Q: What surface does the antibody Fv cover on this DUF3303 domain-containing protein from the Rhizobium/Agrobacterium group?

Target: MPGTFATLYIFAFDLDDRDQAVQAFAPRVAASKAAAIEEARHLEGRHAGVVVWRREGDPVVGEEGEPEVVFSVGRVGDFA

Starting Fv: VH: QVQLQQSAAELARPGASVKMSCKASGYTFATYEMHWIKQRPGQGLEWIGYIVPKYGIIEYNQKFRDKTTLTADKSSSTAYMQLSSLTSEDSAVYYCARGDYLIRAIDYWGQGTLVTVSA VL: QAVVTQESALTTSPGETVTLTCRSSTGAVTTGNYANWVQEKPDHLFTGLIGGTSNRVPGVPARFSGSLIGDKAALTITGAQTEDEAIYFCALQYVNPTVFGGGTKLTVL

Predicted structure:
């Protein structure tokens, strides 16, 4: 896609006292899809849920658009 | 040959901090997990956490979150653990051990670093 | 926090098959606990044997195998050797932390 690239984010979720999935930390940013999945595999099993998602962005206007989930395991909460 | 060489024994006072090292050789240091495990005399093993140097991923056992700091220096293939605000409960042997996330194994262990905290 | 329980001691003889077990206080052990087995020999010599329930660490003798038996993780030594006399720890991964059992002292006589 001319004029765009993808940014890979890794989210991890832990369960709170009410059994709801909440982000464990600020999302990590990965250099590539392969790196993001490798990072997620390290985090897998250490958190209630782990998700990798990709957002395509235009370098002129910045990163915008709906995330595309490329990896997901376990309990996933809202991205707020 | 995978080898993990740990730093020498530490004698410290309550309230002080110590930082121990674990030098790795024989494998690609940055891409494996480096775990830390505590063994008190006559007691079992406690998992402290791990670091993945390539990505800066750090996971702590919540029990040790405020006690320990894990770091790594990729250029020297060395992992570090700092213990802060020492008490007698921190007297133990501390091990580094490599984790292979592909087979989910903690496989090679260092020889341990003895920490003694006394008044 | 979860408690991981192992037999405190077992005795076997050279050539016999012995099975060590690893129980979780939270329920049945599953493959999602990535059970590990670690051998401790005198002078704090620790060696990983098994991870991910059944994955043998390269270089570990084939007589060591890991599995799930009923609700427990298990380490089976098929044809025990005198040099297998050691303390064996299991570890189960939970969603933070990993928890070690108390260890099983295996005597080979």
């Amino acid at each position: 896609m001319p004029g765009t690239f993808a940014t890979l984010y890794i989210f991890a979720f832990d369960l709170d006292d009410r059994d709801q999935a909440v982000q464990a930390f600020a999302p990590r940013v990965a250099a590539s899809k392969a790196a993001a999945i490798e990072e997620a595999r390290h985090l897998e099993g250490r958190h209630a849920g782990v998700v990798v998602w990709r957002r395509e962005g235009d370098p002129v206007v910045g990163e915008e658009g709906e995330p595309e989930v490329v990896f997901s395991v376990g309990r996933v909460g809202d991205f707020a | 040959q995978v080898q993990l060489q740990q730093s020498a024994a530490e004698l410290a006072r309550p309230g002080a901090s110590v930082k121990m090292s674990c030098k790795a050789s024989g494998y690609t240091f940055a891409t494996y997990e480096m775990h830390w495990i505590k063994q008190r005399p006559g007691q079992g093993l406690e998992w402290i956490g791990y670091i993945v140097p390539k990505y800066g991923i750090i996971e702590y056992n919540q029990k040790f979150r405020d006690k320990t700091t894990l770091t790594a220096d990729k250029s020297s293939s060395t992992a570090y653990m700092q213990l802060s605000s020492l008490t007698s409960e921190d007297s133990a042997v501390y091990y580094c051990a490599r984790g292979d996330y592909l087979i989910r194994a903690i496989d090679y262990w260092g020889q341990g670093t003895l920490v003694t905290v006394s008044a | 926090q979860a408690v991981v329980t192992q037999e405190s001691a077992l005795t076997t003889s050279p050539g016999e098959t012995v099975t060590l077990t690893c129980r979780s206080s939270t329920g049945a052990v599953t493959t999602g606990n990535y059970a590990n087995w670690v051998q401790e020999k005198p002078d704090h010599l620790f060696t990983g044997l098994i991870g991910g329930t059944s994955n043998r660490v390269p270089g570990v003798p084939a007589r060591f195998s890991g599995s799930l038996i009923g609700d427990k993780a298990a380490l089976t030594i098929t044809g025990a050797q005198t040099e297998d006399e050691a303390i064996y720890f299991c570890a189960l991964q939970y969603v933070n932390p990993t928890v070690f059992g108390g260890g099983t002292k295996l005597t080979v006589l």

A: It covers a charged helix and the loop that follows, roughly target E38 to H47, and reaches R28 in another loop. Residues are numbered sequentially along each chain, with binder positions marked VH or VL. Every structure and outcome here is computed, and none is measured.

Q: What does VH Y50P do to the starting design?

A: It is predicted to be severely damaging. The tyrosine, in CDR-H2, hydrogen-bonds to the backbone of target H42 and rests against R46. The mutant cannot be placed on the target with confidence, so its contacts are unknown. Proline removes the aromatic ring and restricts the backbone, and either could be responsible. The starting design stays.

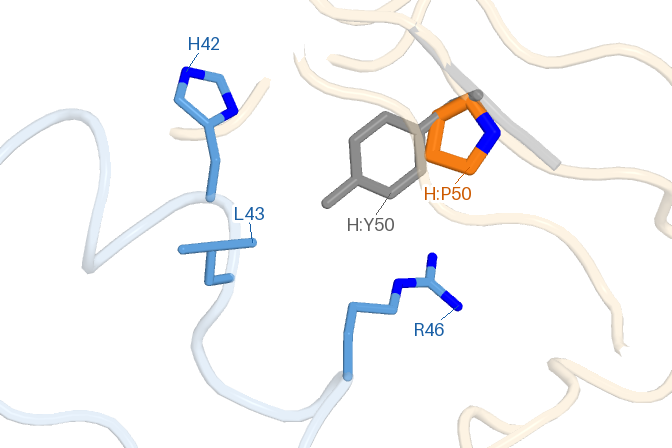
VH Y50P is laid onto the earlier pose near target H42, L43 and R46, with the old side chain gray, the new one orange and target residues blue. Throughout, dashed lines are the polar contacts of just the one model drawn; the description keeps to bonds found in a majority of the models.

Q: What about VL Y94G/V95W/N96G, in CDR-L3?

A: The modelled interaction gets stronger. Position 96 goes from grazing target R46 to hydrogen-bonding it through the backbone, while position 94 only brushes G45 before and after. W95 gives up the valine's packing on H47 and finds no steady partner. Nearby, VL Y34 settles against G45, and VL Q93 stops packing on R46.

The glycines may let the loop bring its backbone closer to the target, though no single mutation can be credited. This mutant becomes the best design so far.

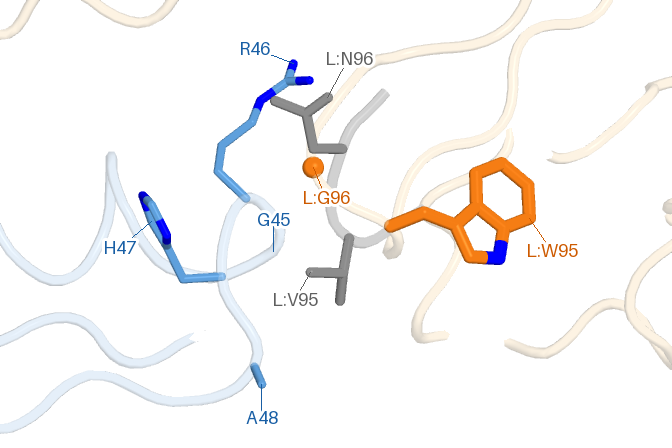
VL V95W and N96G are shown with target G45, R46, H47 and A48.

Q: How does adding VL Q93A compare?

A: It is predicted to be harmless, with no clear gain. The glutamine in CDR-L3 hydrogen-bonds to target R46, whereas alanine hardly reaches it. VL G96 and T98 also lose their bonds to R46, but VH E33 gains a salt bridge to it and VL Y34 packs against E44. These changes may cancel out. Q93 is retained.

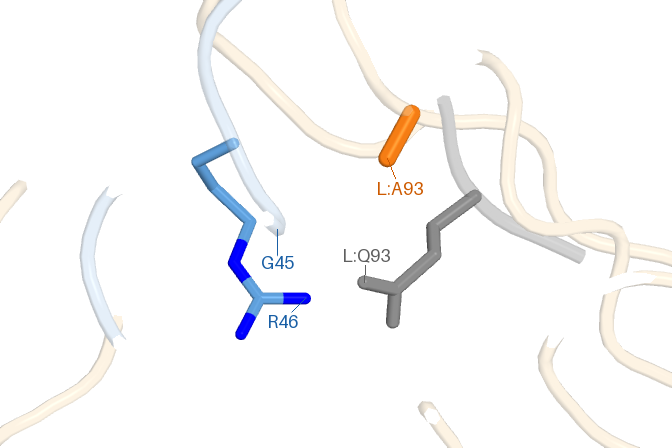
VL Q93A is shown beside target G45 and R46.

Q: And VH H35D?

A: This is expected to enhance affinity. The histidine in CDR-H1 lies at the edge of contact with target R46, and the aspartate forms a salt bridge with it, as VH E33 now does too. Acidic groups gathered around the positive arginine are a plausible source of the gain.

There are apparent costs. VH W47 leaves R46, VH Y50 loses its bond to H42, and VH R104 loses its salt bridge to E44 and sits near the like charge of R46. Even so, H35D joins the best design so far.

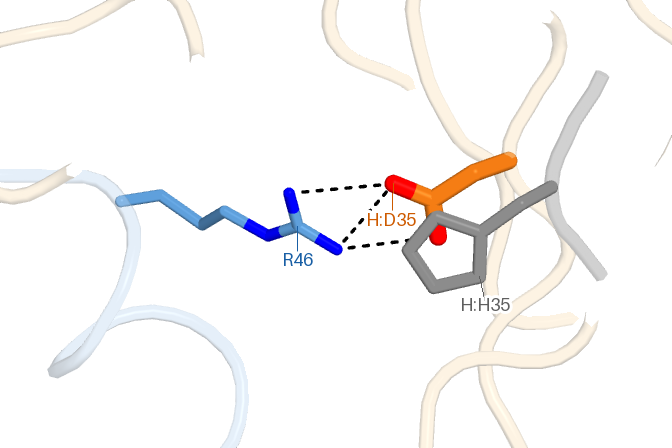
VH H35D is shown with target R46.

Q: What does VL Q93A do with VH D35 in place?

A: Here it is predicted to boost binding. In this background the glutamine only skims target G45 and R46, as does the alanine, so there is no longer a hydrogen bond to sacrifice. VH R104 recovers its salt bridge to E44 and moves clear of R46, and VH I57 packs against R28 and H42, although VH Y101 stops packing on E38.

Trimming an idle side chain may let the surrounding loops settle, which shows how a mutation's value can depend on its neighbours. Q93A is carried forward in the best design so far.

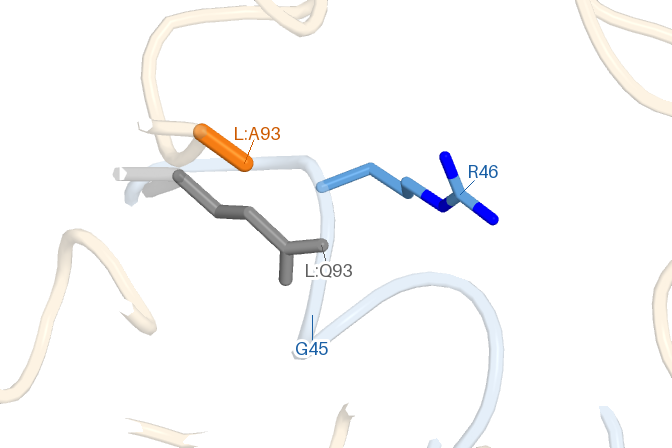
VL Q93A is shown in the VH D35 background with target G45 and R46.

Q: What happens with VL G96I?

A: The modelled interaction is about as strong as before. By now the backbone of G96 hydrogen-bonds to target D14 and to the backbone of R46. Isoleucine replaces this with side-chain packing on R46, while the backbone of VL G94 switches from R46 and A48 to G45. The loop seems to find a comparable arrangement, and G96 stays.

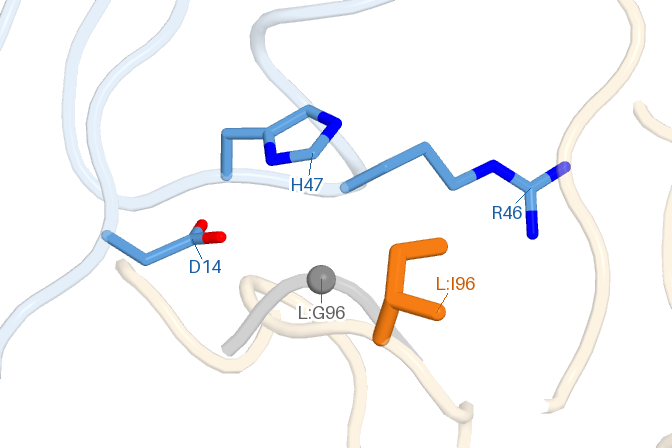
VL G96I is shown with target D14, R46 and H47.

Q: How does VH R104Y fare?

A: It is predicted to be tolerated. The arginine in CDR-H3 bonds to the backbone of target R41, forms a salt bridge with E44 and lies against G45. Tyrosine hydrogen-bonds to E44 and packs on E44 and G45. A long side chain with a hydrogen-bond donor apparently serves here even without a charge. With nothing gained, R104 remains.

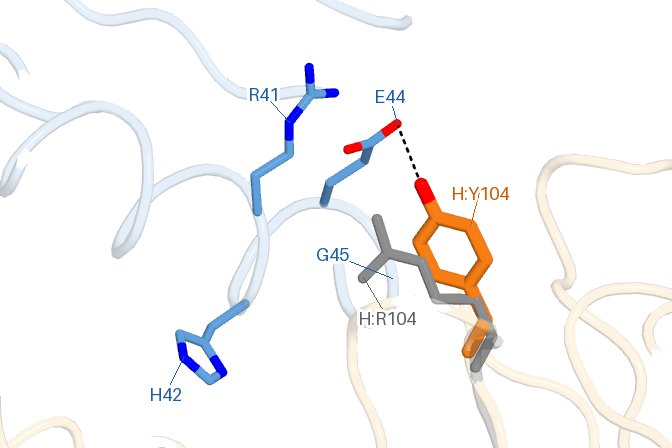
VH R104Y is shown with target R41, H42, E44 and G45.

Q: What about VL G96N?

A: Affinity is expected to change little. Restoring the original asparagine leaves only glancing contact with target D14 and R46, in place of glycine's backbone bonds. VL G94 again trades a bond to R46 for one to G45. Together with the isoleucine result, this suggests that position 96 does not need glycine in this background. The design is unchanged.

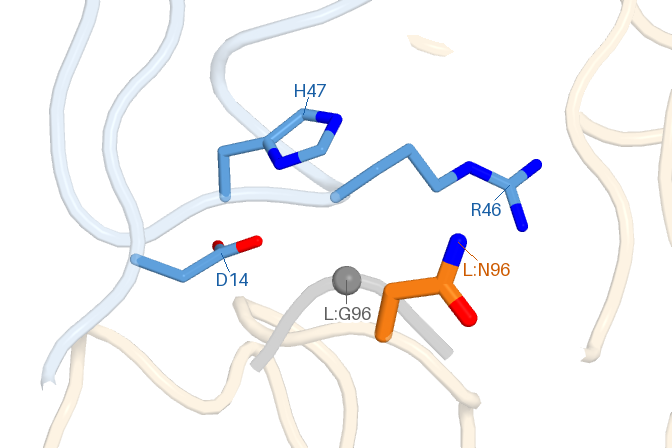
VL G96N is shown near target D14, R46 and H47.

Q: And VL G94T?

A: The modelled interaction gets weaker. G94 pairs its backbone with those of target R46 and A48, while threonine merely brushes G45. VH I57 also comes away from R28 and H42, and new contacts such as a bond from VL Y34 to E44 evidently do not compensate. The loop may need the close approach or backbone shape that glycine allows, so G94 is kept.

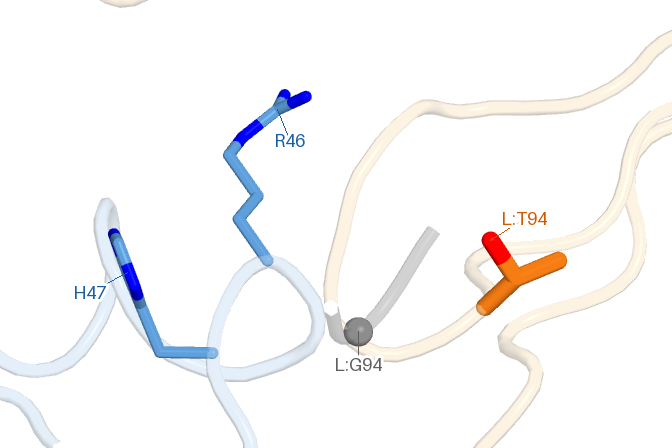
VL G94T is shown with target R46 and H47.

Q: What does VH G56R do?

A: It is predicted to be neutral. Glycine and arginine alike make only marginal contact with target R28 from this CDR-H2 position. The added side chain probably points toward solvent, where its charge matters little. It is not adopted.

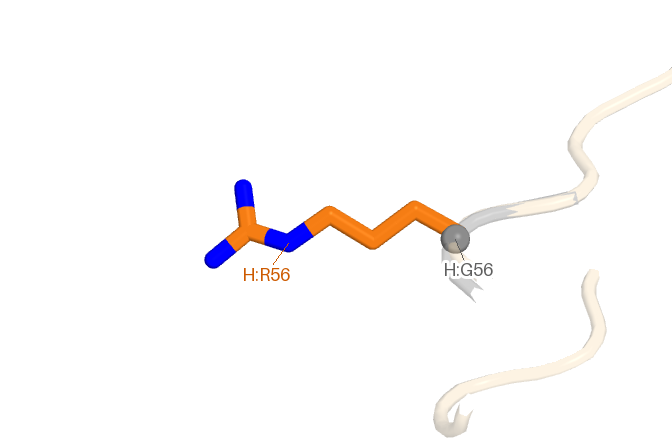
VH G56R is shown with no target residue close enough to be drawn.

Q: What about VH G56E/Y101W together with VL G94A?

A: The combination is expected to reduce affinity sharply. E56, like glycine, scarcely meets target R28. In CDR-H3, W101 keeps the tyrosine's packing on R41 and H42 and adds packing on E38, but hydrogen-bonds to H42 instead of E38. A94 loses the backbone pairing with R46 and A48. VL W95 gains packing on H47 and A48, while VH K54 loses its salt bridge to E38.

The change at 94 is a suspect, given the threonine result, but the three effects cannot be separated. None of these mutations is kept.

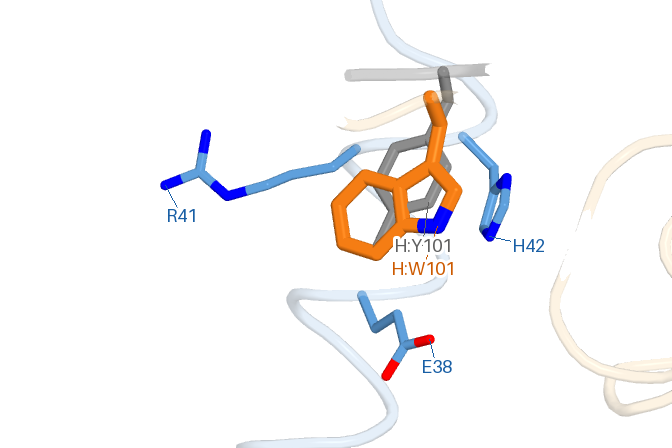
VH Y101W is shown with target E38, R41 and H42.

Q: How does VH E33Y compare with the best design so far?

A: It is predicted to be harmful. The glutamate in CDR-H1 hydrogen-bonds to target H42 and forms a salt bridge with R46. Tyrosine packs on both and bonds to the backbone of H42, but offers the arginine no negative charge. VH K54 and Y55 also lose their polar contacts with E38. Charge pairing appears more valuable here than extra bulk, and E33 stays.

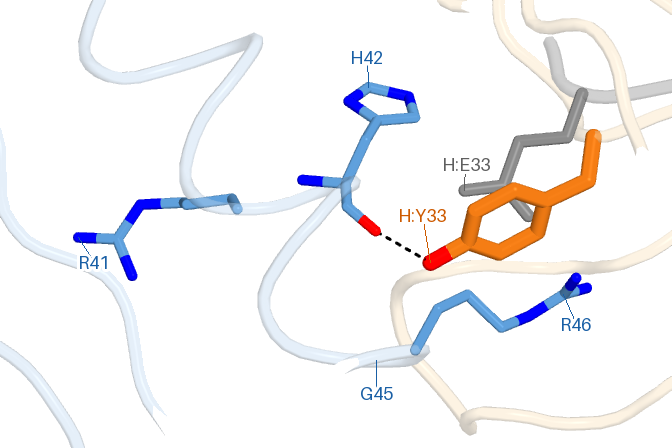
VH E33Y is shown with target R41, H42, G45 and R46.

Q: And VL G94M?

A: This is predicted to diminish binding. Methionine makes no lasting contact with the target, and glycine's backbone bonds to R46 and A48 disappear. As with threonine, VH I57 leaves R28 and H42, and VH R104 leaves G45. A branched polar side chain and a flexible nonpolar one have similar effects, which suggests that this spot does best without one. G94 remains.

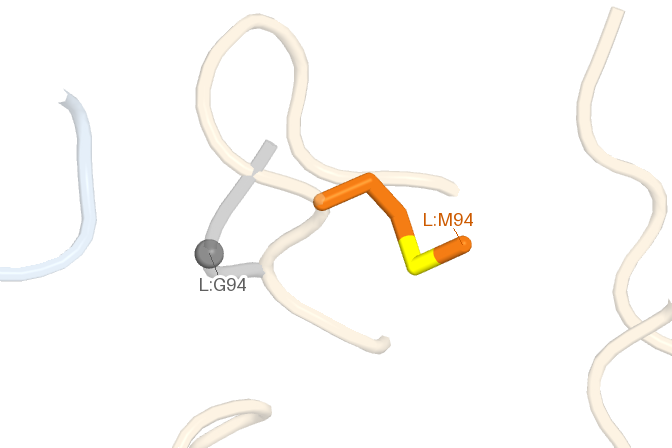
VL G94M is shown with the old binder laid onto the new pose and no target residue close enough to be drawn.

Q: What happens with VH Y50W?

A: The modelled interaction holds steady. At this stage the tyrosine simply packs against target R46. Tryptophan extends that packing to H42 and L43, but VH I57 loses contact with H42 and VL T98 loses its bond to R46. Either aromatic ring seems to suit this position, unlike proline. Y50 is retained.

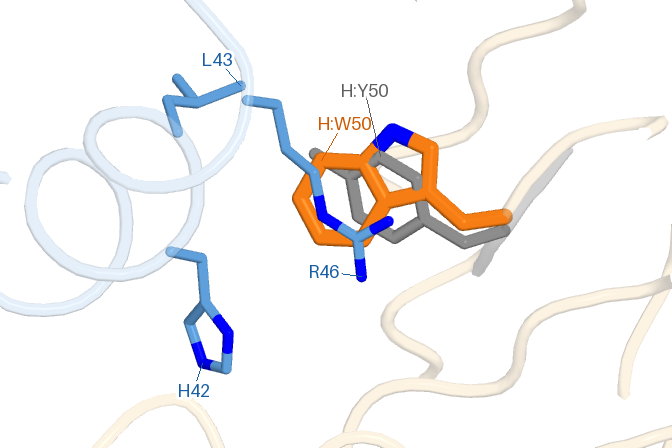
VH Y50W is shown with target H42, L43 and R46.

Q: What about VH Y55N?

A: Affinity is expected to fall. This CDR-H2 tyrosine lies along the target helix at A35, E38 and E39 and hydrogen-bonds to E38. Asparagine preserves the backbone bond to R28 but packs only on E39, and VH Y101 loses its bond to E38 too. The shorter side chain probably cannot span this face of the helix, so Y55 stays.

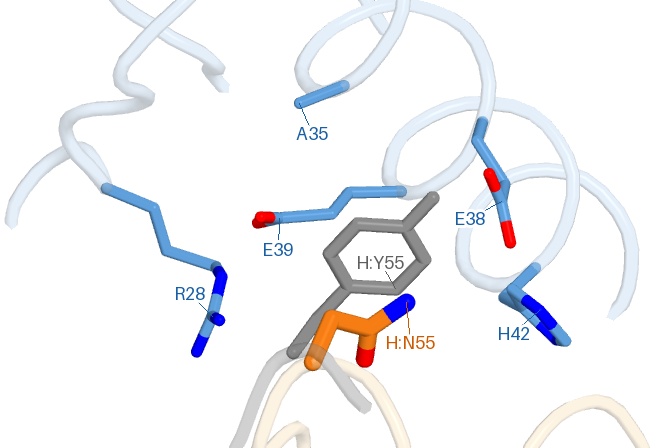
VH Y55N is shown with target R28, A35, E38, E39 and H42.

Q: Which design is best overall?

A: It is the one with VH H35D and VL Q93A/Y94G/V95W/N96G. Its modelled interaction is much stronger than that of the starting design, and its interface is predicted with confidence.

Final Fv: VH: QVQLQQSAAELARPGASVKMSCKASGYTFATYEMDWIKQRPGQGLEWIGYIVPKYGIIEYNQKFRDKTTLTADKSSSTAYMQLSSLTSEDSAVYYCARGDYLIRAIDYWGQGTLVTVSA VL: QAVVTQESALTTSPGETVTLTCRSSTGAVTTGNYANWVQEKPDHLFTGLIGGTSNRVPGVPARFSGSLIGDKAALTITGAQTEDEAIYFCALAGWGPTVFGGGTKLTVL

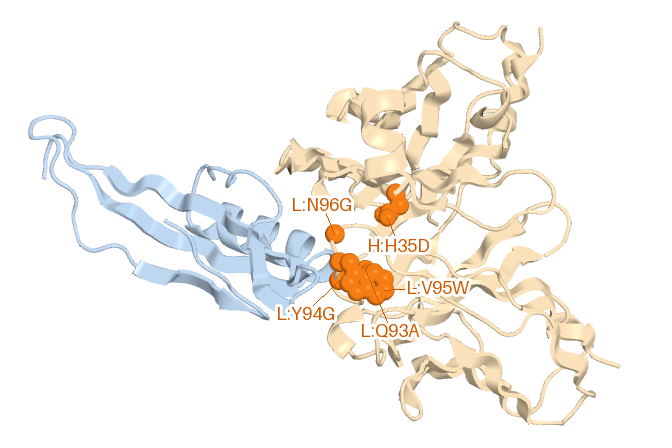
The whole final complex is shown with the target pale blue, the binder pale orange and the side chains that differ from the start as orange spheres.

Q: What does this target want from a binder?

A: The predictions favor surrounding target R46 with acidic side chains at VH 33 and 35 and an aromatic ring at VH 50. Beside it, they favor glycine at VL 94, where the backbone can pair with the target's, and alanine at VL 93 once VH D35 is present. Along the helix, they favor tyrosine at VH 55 and accept arginine or tyrosine at VH 104, facing E44. VH Y101 also contacts the helix, though it is never varied alone.

VH 56 and VL 96 appear more forgiving. The changes to avoid, going by the predictions, are proline at VH 50, a side chain at VL 94, trading the charge at VH 33 for bulk, and shortening VH Y55.